Designing a minibinder against a RidA family protein

The target is a RidA family protein from a Nitrososphaeria archaeon.

Target sequence: MVRFMTELRRHFSPSFGRRPYVSHATIVGDLVFVCGMGPNDLDADVEIQTEQTIMNIKTILEEVGSSLSKVAKVVVYLKDVSDYERMNNVYSKYFTDNPPARTCVQSTSPLHYLGQRVEMDVIAVIDRGSREKEVKHI

Starting binder: GLEERLERSEPNYDLLRDDLEYLQEELAEARAKGDSEETREEIKWIQDSIAGTLKQMATIARKMVRLRAEIAEERQ

Predicted structure:
Amino acid sequence: MVRFMTELRRHFSPSFGRRPYVSHATIVGDLVFVCGMGPNDLDADVEIQTEQTIMNIKTILEEVGSSLSKVAKVVVYLKDVSDYERMNNVYSKYFTDNPPARTCVQSTSPLHYLGQRVEMDVIAVIDRGSREKEVKHI
Amino acid sequence: GLEERLERSEPNYDLLRDDLEYLQEELAEARAKGDSEETREEIKWIQDSIAGTLKQMATIARKMVRLRAEIAEERQ
């Protein structure tokens, strides 16, 4: 039996809130598309917000059997472009070897929460030869 | 300062509360559709979202309690 079609799978993380019309991630073949993620502490400076945003993305990726090392593309959204170098100082600690393609923009629309200075979305790959996590509901 | 942080936290909490109310309505509607694999999957999606929203609300609620206590302490 030969499979001719790539299936689309949707992932809803129990770790984060969302609206019903947004999946935390979608998986198509070997690719994972992660929704825009933000920080936990909206009072923190941009360095801490950047780290938390990356860690929240890491959580989503691991739930679907991927990892930060498998990220192919990042889009960074900054509330204010003056935060660019401060964001980079943290970002570079996580994306040093074999860095993903990246776009960084200043968002003209408000980021979702008051105090939010950074948001990111990513595209990553899934290792088909590794274990897959089962969805766990809580 | 402390008062500014509290002022930001309250609207952010309200946004999450609105999301929770929306999800609770969606859950009730999904349950009313009857028992099928499609409906069970939909209910799972909504329940996972509710759990995530409650976690975020709890984090902000704890922060607001701390901030209110700190503001009261500074005014003594």

All structures and outcomes here are computed, and none has been checked by experiment.

What does Ser49Asp do in the binder's second helix? It is predicted to be deleterious. Ser49 rests against the target's Arg18, and aspartate might seem a natural partner for that positive charge, yet the variant cannot be placed on the target with confidence. The site may suit a small, neutral side chain. The starting design remains the parent sequence.

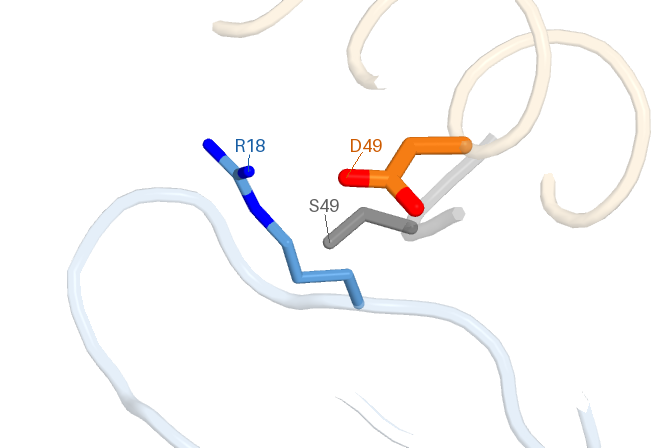
Ser49Asp beside the target's Arg18, with the old side chain in gray, the new one in orange and target residues in blue. Dashes in these pictures mark polar contacts in a single prediction; the text goes by what most predictions agree on, which may be fewer bonds.

How does Trp45Ile, on the same helix, fare? It comes out far ahead in the prediction and becomes the parent sequence. Isoleucine keeps tryptophan's contact with the target's Phe12 but gives up a backbone hydrogen bond with Arg18. The binder's Glu26 gains a salt bridge to Arg18, while its Asp19 loses one to Arg19. A compact hydrophobic side chain may cover Phe12 well enough while letting the nearby loop fit better.

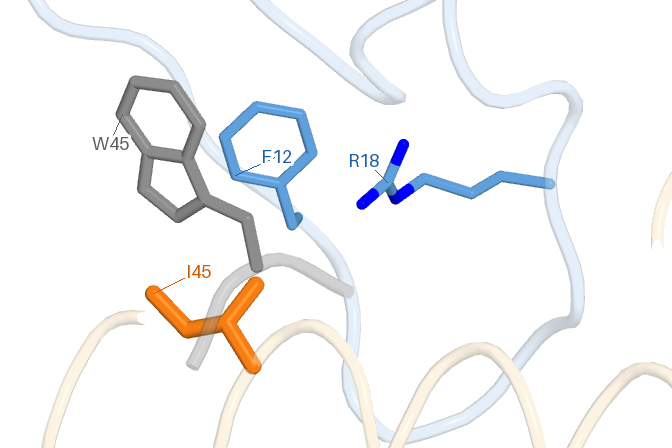
Trp45Ile with the target's Phe12 and Arg18.

What about Arg5Leu, early in the first helix? Predicted affinity is lower, so Arg5 stays. Both side chains lie against the target's Asp43, but leucine offers that carboxylate neither charge nor hydrogen bonding. This may outweigh the contacts gained by the binder's Asn12 with Leu42 and by its Lys63 with Asp43.

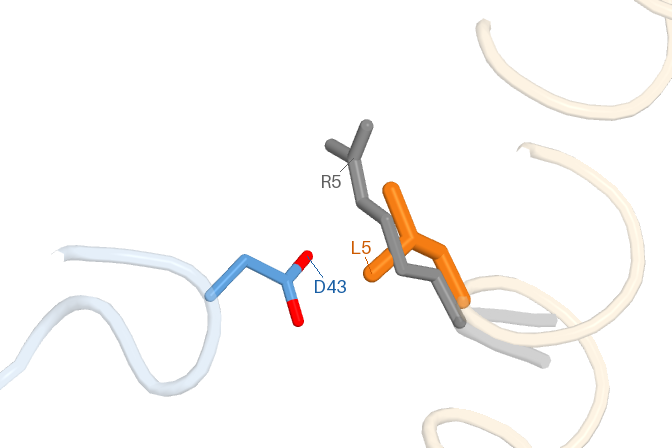
Arg5Leu next to the target's Asp43.

What happens with Pro11Met, Leu16Ala and Glu26Pro together? The variant scores far below the parent sequence and is dropped. Pro11 had touched the target's Leu114, Leu16 its Tyr113, and Glu26 had paired with Arg18; now no reliable binding position emerges. Alanine removes hydrophobic surface and proline can disrupt a helix, but the round cannot separate these effects.

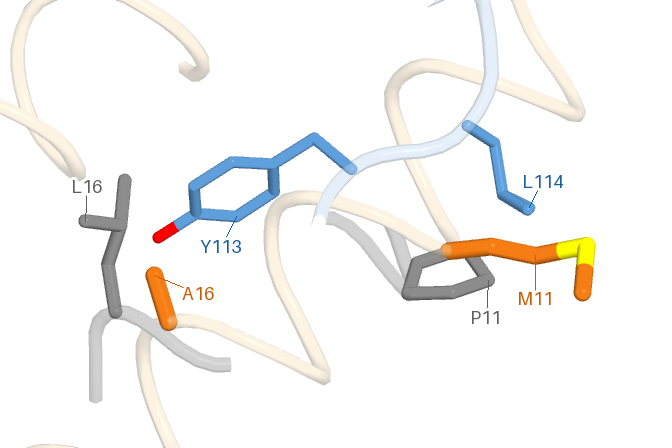
Pro11Met and Leu16Ala with the target's Tyr113 and Leu114.

How does the charge reversal Arg68Glu turn out? It is predicted to be neutral and is not kept. Neither side chain makes lasting contact with the target from this spot late in the second helix, which probably explains the indifference to charge.

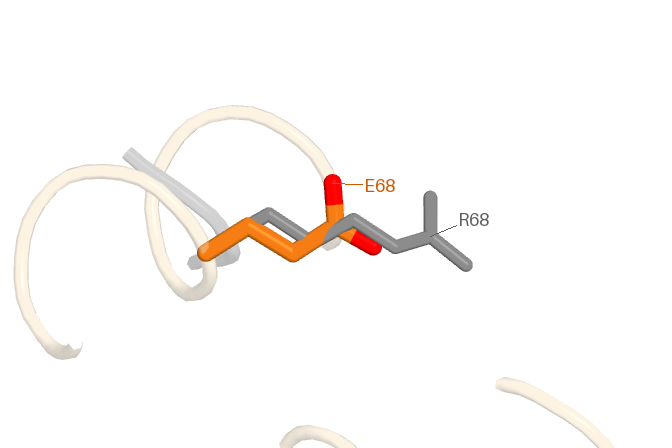
Arg68Glu, with no target residue near enough to be drawn.

What follows from Asp19Leu, Asp48Glu and Gln56Tyr? Predicted affinity decreases sharply, and the parent sequence stands. The original residues met the target's Arg19, Pro14 and the backbone of Gly17, respectively, whereas the variant's placement is uncertain. Leucine removes a negative charge beside an arginine, and tyrosine may be unable to reproduce glutamine's hydrogen bond, though any of the three could be responsible.

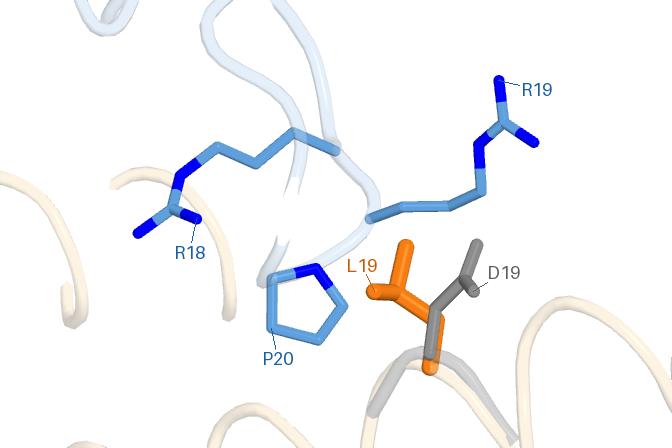
Asp19Leu near the target's Arg18, Arg19 and Pro20, with the variant laid onto the earlier design's pose.

What is the effect of Arg8Asn, Glu42Gln and Gly52Ala? The combination is predicted to be beneficial, and all three are carried forward. Asn8 stays against the target's Leu114 but lacks arginine's salt bridge to Asp43 and contact with Gly115. Position 42 has no regular partner in either form. Gly52 only grazed the target's Phe16 and Gly17, while alanine sits against Phe16. Elsewhere, the binder's Lys63 rests more closely on Asp43 and its Leu23 leaves Pro20. A methyl group that fills a gap and favors a helix is a plausible source of the gain, but it was not tested alone.

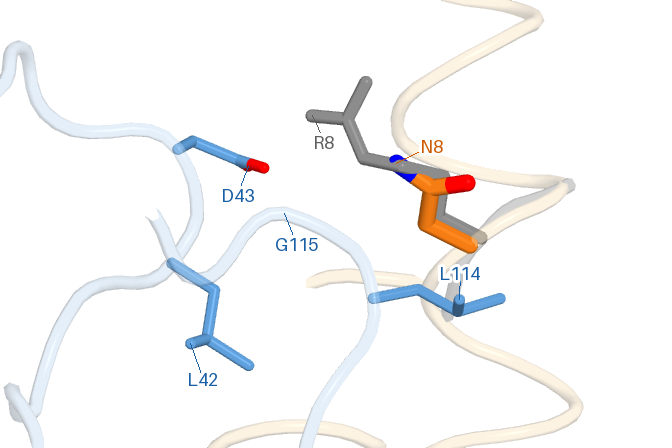
Arg8Asn with the target's Leu42, Asp43, Leu114 and Gly115.

How does Lys63Gln compare, in the second helix? It comes out behind in the prediction, and Lys63 is retained. Lysine forms a salt bridge with the target's Asp43, which uncharged glutamine hardly reaches. The binder's Ser49 also loses its hold on Arg18, hydrogen bond included. As a lone mutation, this suggests that the positive charge helps seat the helix.

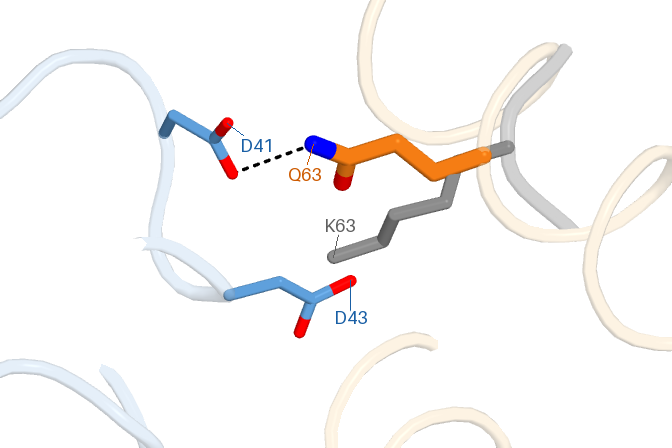
Lys63Gln near the target's Asp41 and Asp43.

What do Asn12Tyr, Glu26Gln and Asp48Ser bring? Predicted affinity is much lower, and none is kept. Asn12 had nestled against the target's Tyr113 and Leu114, hydrogen bonding to the latter's backbone, while Glu26 paired with Arg18 and Asp48 touched Pro14. The variant finds no dependable arrangement on the target. Tyrosine may be too large for asparagine's niche, but the two lost negative charges could also matter.

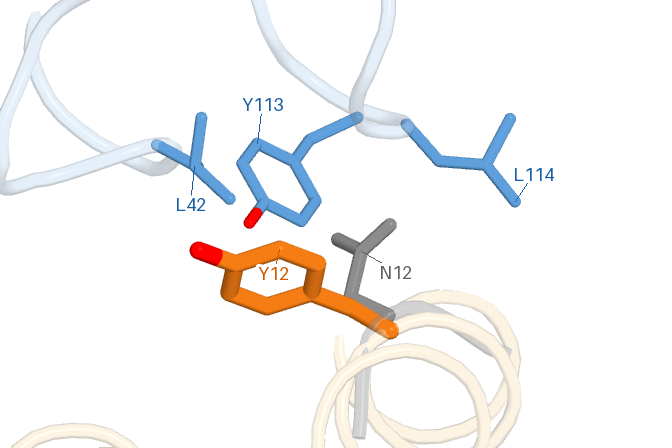
Asn12Tyr near the target's Leu42, Tyr113 and Leu114, with the variant overlaid on the earlier design's pose.

Where do Asp19Asn, Glu26Arg and Asp48Glu leave the design? It falls far behind in the prediction, so the parent sequence is unchanged. Asn19 only brushes the target's Arg18, Arg19 and Pro20, where aspartate lay against Arg19. Arg26 has no stable partner in place of the salt bridge to Arg18, while Glu48 still meets Pro14. The binder's Ser49 loses its hydrogen bond, and Lys63 loosens against Asp43. Making the first helix more positive opposite two arginines is a likely cost.

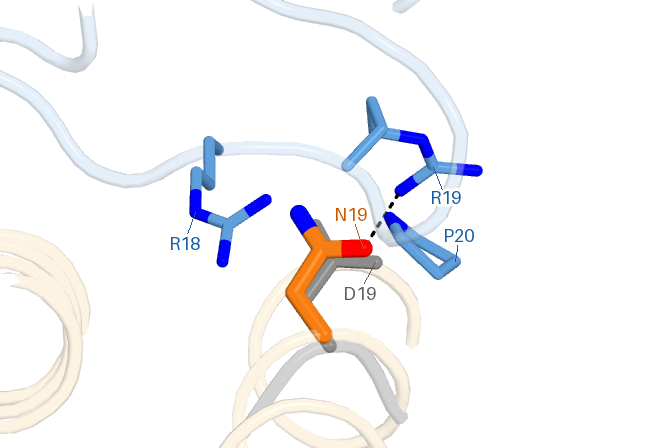
Asp19Asn with the target's Arg18, Arg19 and Pro20.

What comes of Arg5Glu, Leu16Glu and Ile46Leu? They are predicted to be strongly deleterious together and are discarded. Glu5 still touches the target's Asp43, but now brings like charges close. Glu16 keeps leucine's contact with Tyr113 and adds a hydrogen bond. Leu46 loses isoleucine's faint touch on Arg18, and the binder's Glu26 and Ser49 also let go of that arginine. Repulsion and these losses may outweigh the new bond.

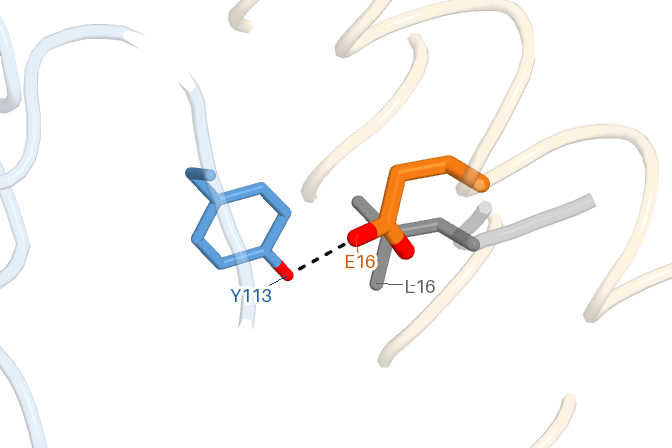
Leu16Glu beside the target's Tyr113.

How do Arg5Gln, Tyr22Leu and Ile46Tyr perform? Predicted affinity increases, and this becomes the parent sequence. Gln5 remains against the target's Asp43 and, unlike the leucine tried earlier, is polar. Leu22 takes over tyrosine's contact with Pro20, and the binder's Leu23 shifts from Arg18 back to Pro20. Tyr46, like isoleucine, only skims Arg18. A pair of leucines may suit the nonpolar proline ring, though no mutation can be credited alone. The gain comes even though Glu26 loses its salt bridge and Lys63 lies less closely against Asp43.

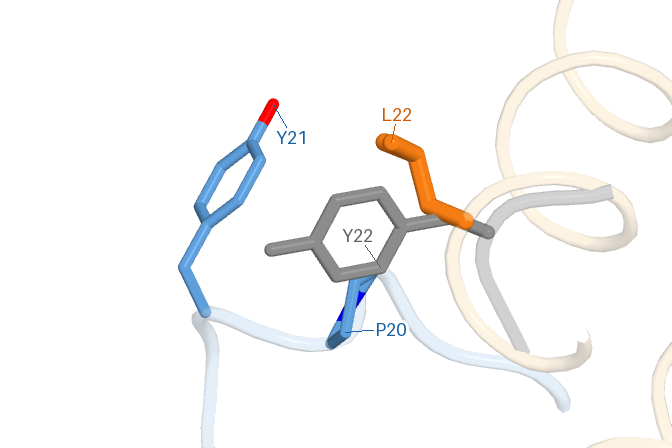
Tyr22Leu with the target's Pro20 and Tyr21.

What is the result of Asn8Ile, Asn12Ile and Ser49Gln? The variant scores well below the parent sequence, with no trustworthy placement, and is set aside. Both asparagines had touched the target's Leu114, and Ser49 had hydrogen bonded to Arg18. Isoleucine's side chain cannot make Asn12's bond to the Leu114 backbone, and glutamine may crowd the space serine occupied. Both ideas fit earlier rounds, but neither is isolated here.

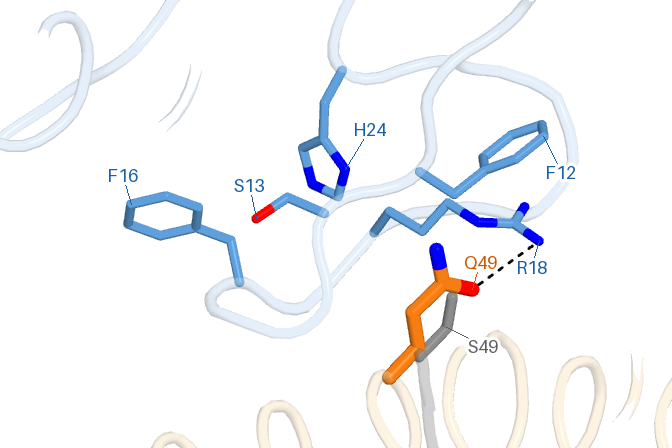
Ser49Gln among the target's Phe12, Ser13, Phe16, Arg18 and His24.

What does Ala52Leu do on its own? Predicted affinity decreases steeply, and alanine stays. Leucine reaches beyond the target's Phe16 to Pro14 and Ser15, but its neighbors on the binder pay: Asp48 leaves Pro14, Ser49 no longer rests against Arg18, and Gln56 loses its hydrogen bond to Gly17. The larger side chain probably props the helix away from the loop.

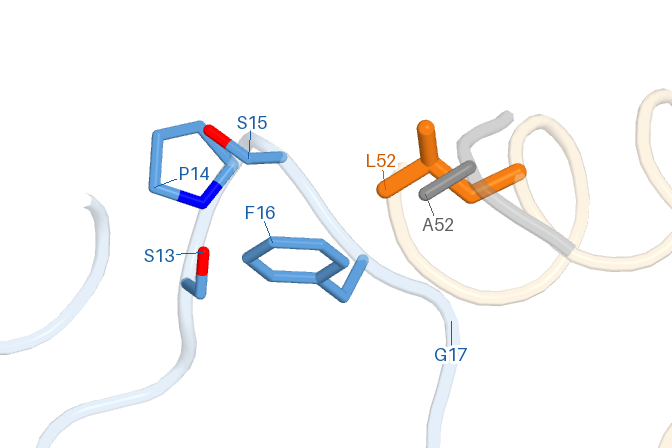
Ala52Leu along the target's Ser13, Pro14, Ser15, Phe16 and Gly17.

And Leu15Gln, Glu25Ala and Gln47Lys? Predicted affinity is essentially unchanged, and they are not adopted. Gln15 preserves leucine's contact with the target's Tyr113 and adds a hydrogen bond to the His112 backbone, while the binder's Asp19 regains its salt bridge to Arg19. Positions 25 and 47 stay clear of the target. The new polar contacts may only repay the cost of shedding water.

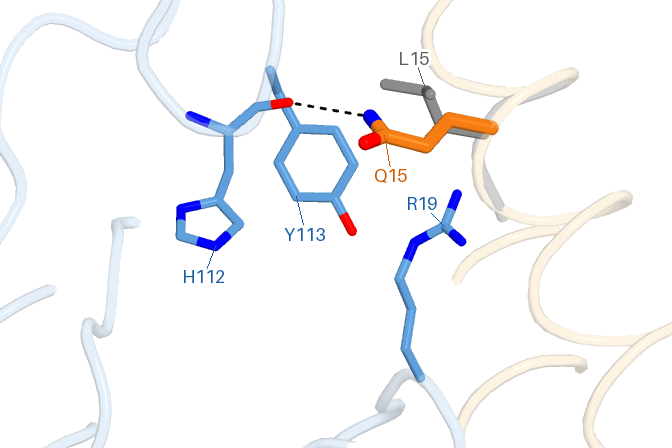
Leu15Gln with the target's Arg19, His112 and Tyr113.

How do Asn8Arg, Leu22Asp and Asp48Glu fare? They come out far behind in the prediction and are not kept. Arg8 retains the contact with the target's Leu114 and restores the salt bridge to Asp43. Glu48 trades Pro14 for a salt bridge with Arg18, and Asp22 abandons Pro20. The whole binder shifts: Ile45 moves from Phe12 to Arg18 and Pro20, Tyr46 reaches Pro20, and Leu15 and Asp19 leave Tyr113 and Arg19. The added salt bridges apparently cannot make up for the displaced hydrophobic contacts.

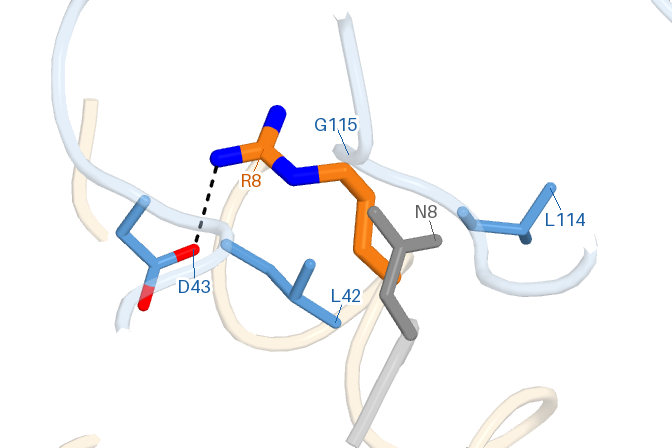
Asn8Arg with the target's Leu42, Asp43, Leu114 and Gly115.

What happens with Leu16His, Leu23Gln and Ile45Leu? Predicted affinity is far lower, and the parent sequence holds. His16 and Leu45 keep the contacts with the target's Tyr113 and Phe12, while Gln23 exchanges Pro20 for a hydrogen bond to the Arg18 backbone. The binder's Tyr46 also bonds to Arg18, and Asp19 pairs with Arg19. However, Ser49 loses Arg18 and Gln56 loses Gly17, suggesting that the second helix fits the loop less well.

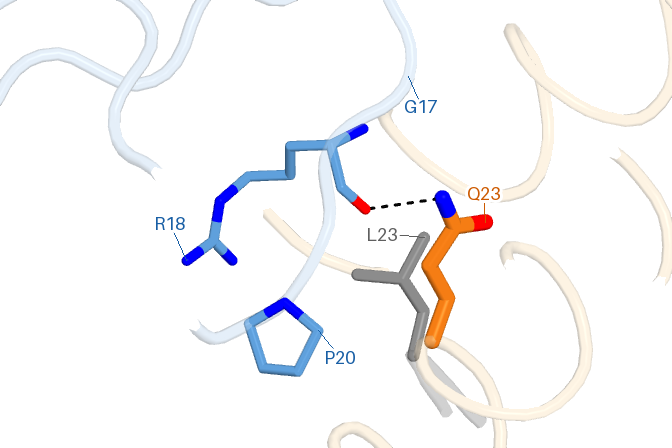
Leu23Gln near the target's Gly17, Arg18 and Pro20.

Which design is best overall? It carries Arg5Gln, Arg8Asn, Tyr22Leu, Glu42Gln, Trp45Ile, Ile46Tyr and Gly52Ala. It comes out far ahead of the start in the prediction, with a confidently modelled interface.

Final binder: GLEEQLENSEPNYDLLRDDLELLQEELAEARAKGDSEETREQIKIYQDSIAATLKQMATIARKMVRLRAEIAEERQ

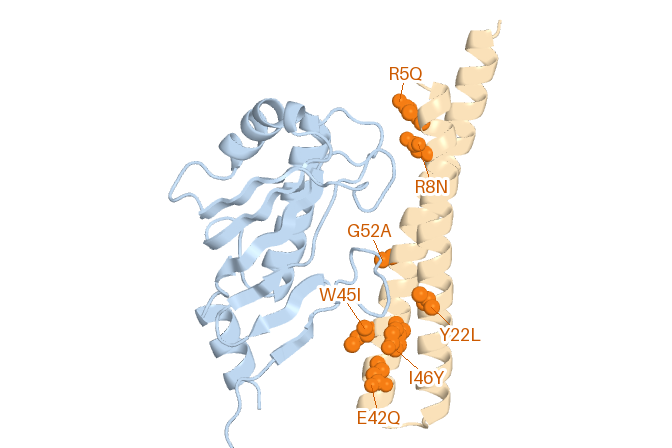
The final complex, with the target in pale blue, the binder in pale orange and the side chains that differ from the start as orange spheres.

What does this target want from a binder? Along the loop from its Phe12 to Pro20, the predictions favor a close fit with modest side chains. On the binder's second helix, that means isoleucine rather than tryptophan at 45 against Phe12, alanine rather than leucine at 52 against Phe16, and serine at 49 and glutamine at 56 to hydrogen bond with Arg18 and the Gly17 backbone. Asp48 sits by Pro14, and Lys63 supplies a positive charge for Asp43.

On the first helix, the favored design has leucines at 22 and 23 over the target's Pro20, Asp19 beside Arg19 and a polar residue at 5 beside Asp43. Asn8, Pro11, Leu15 and Leu16 cover Tyr113 and Leu114, with Asn12 bonding to the Leu114 backbone; glutamine appears tolerable at 15. These preferences are less certain, since most come from combined mutations.

The predictions argue against bulk at 52, aspartate at 49, leucine at 5 and loss of the charge at 63. More tentatively, they disfavor an acid facing the target's Asp43 and added positive charge opposite its arginines. Extra salt bridges and hydrogen bonds bring no predicted gain in variants that give up the close fit to the loop.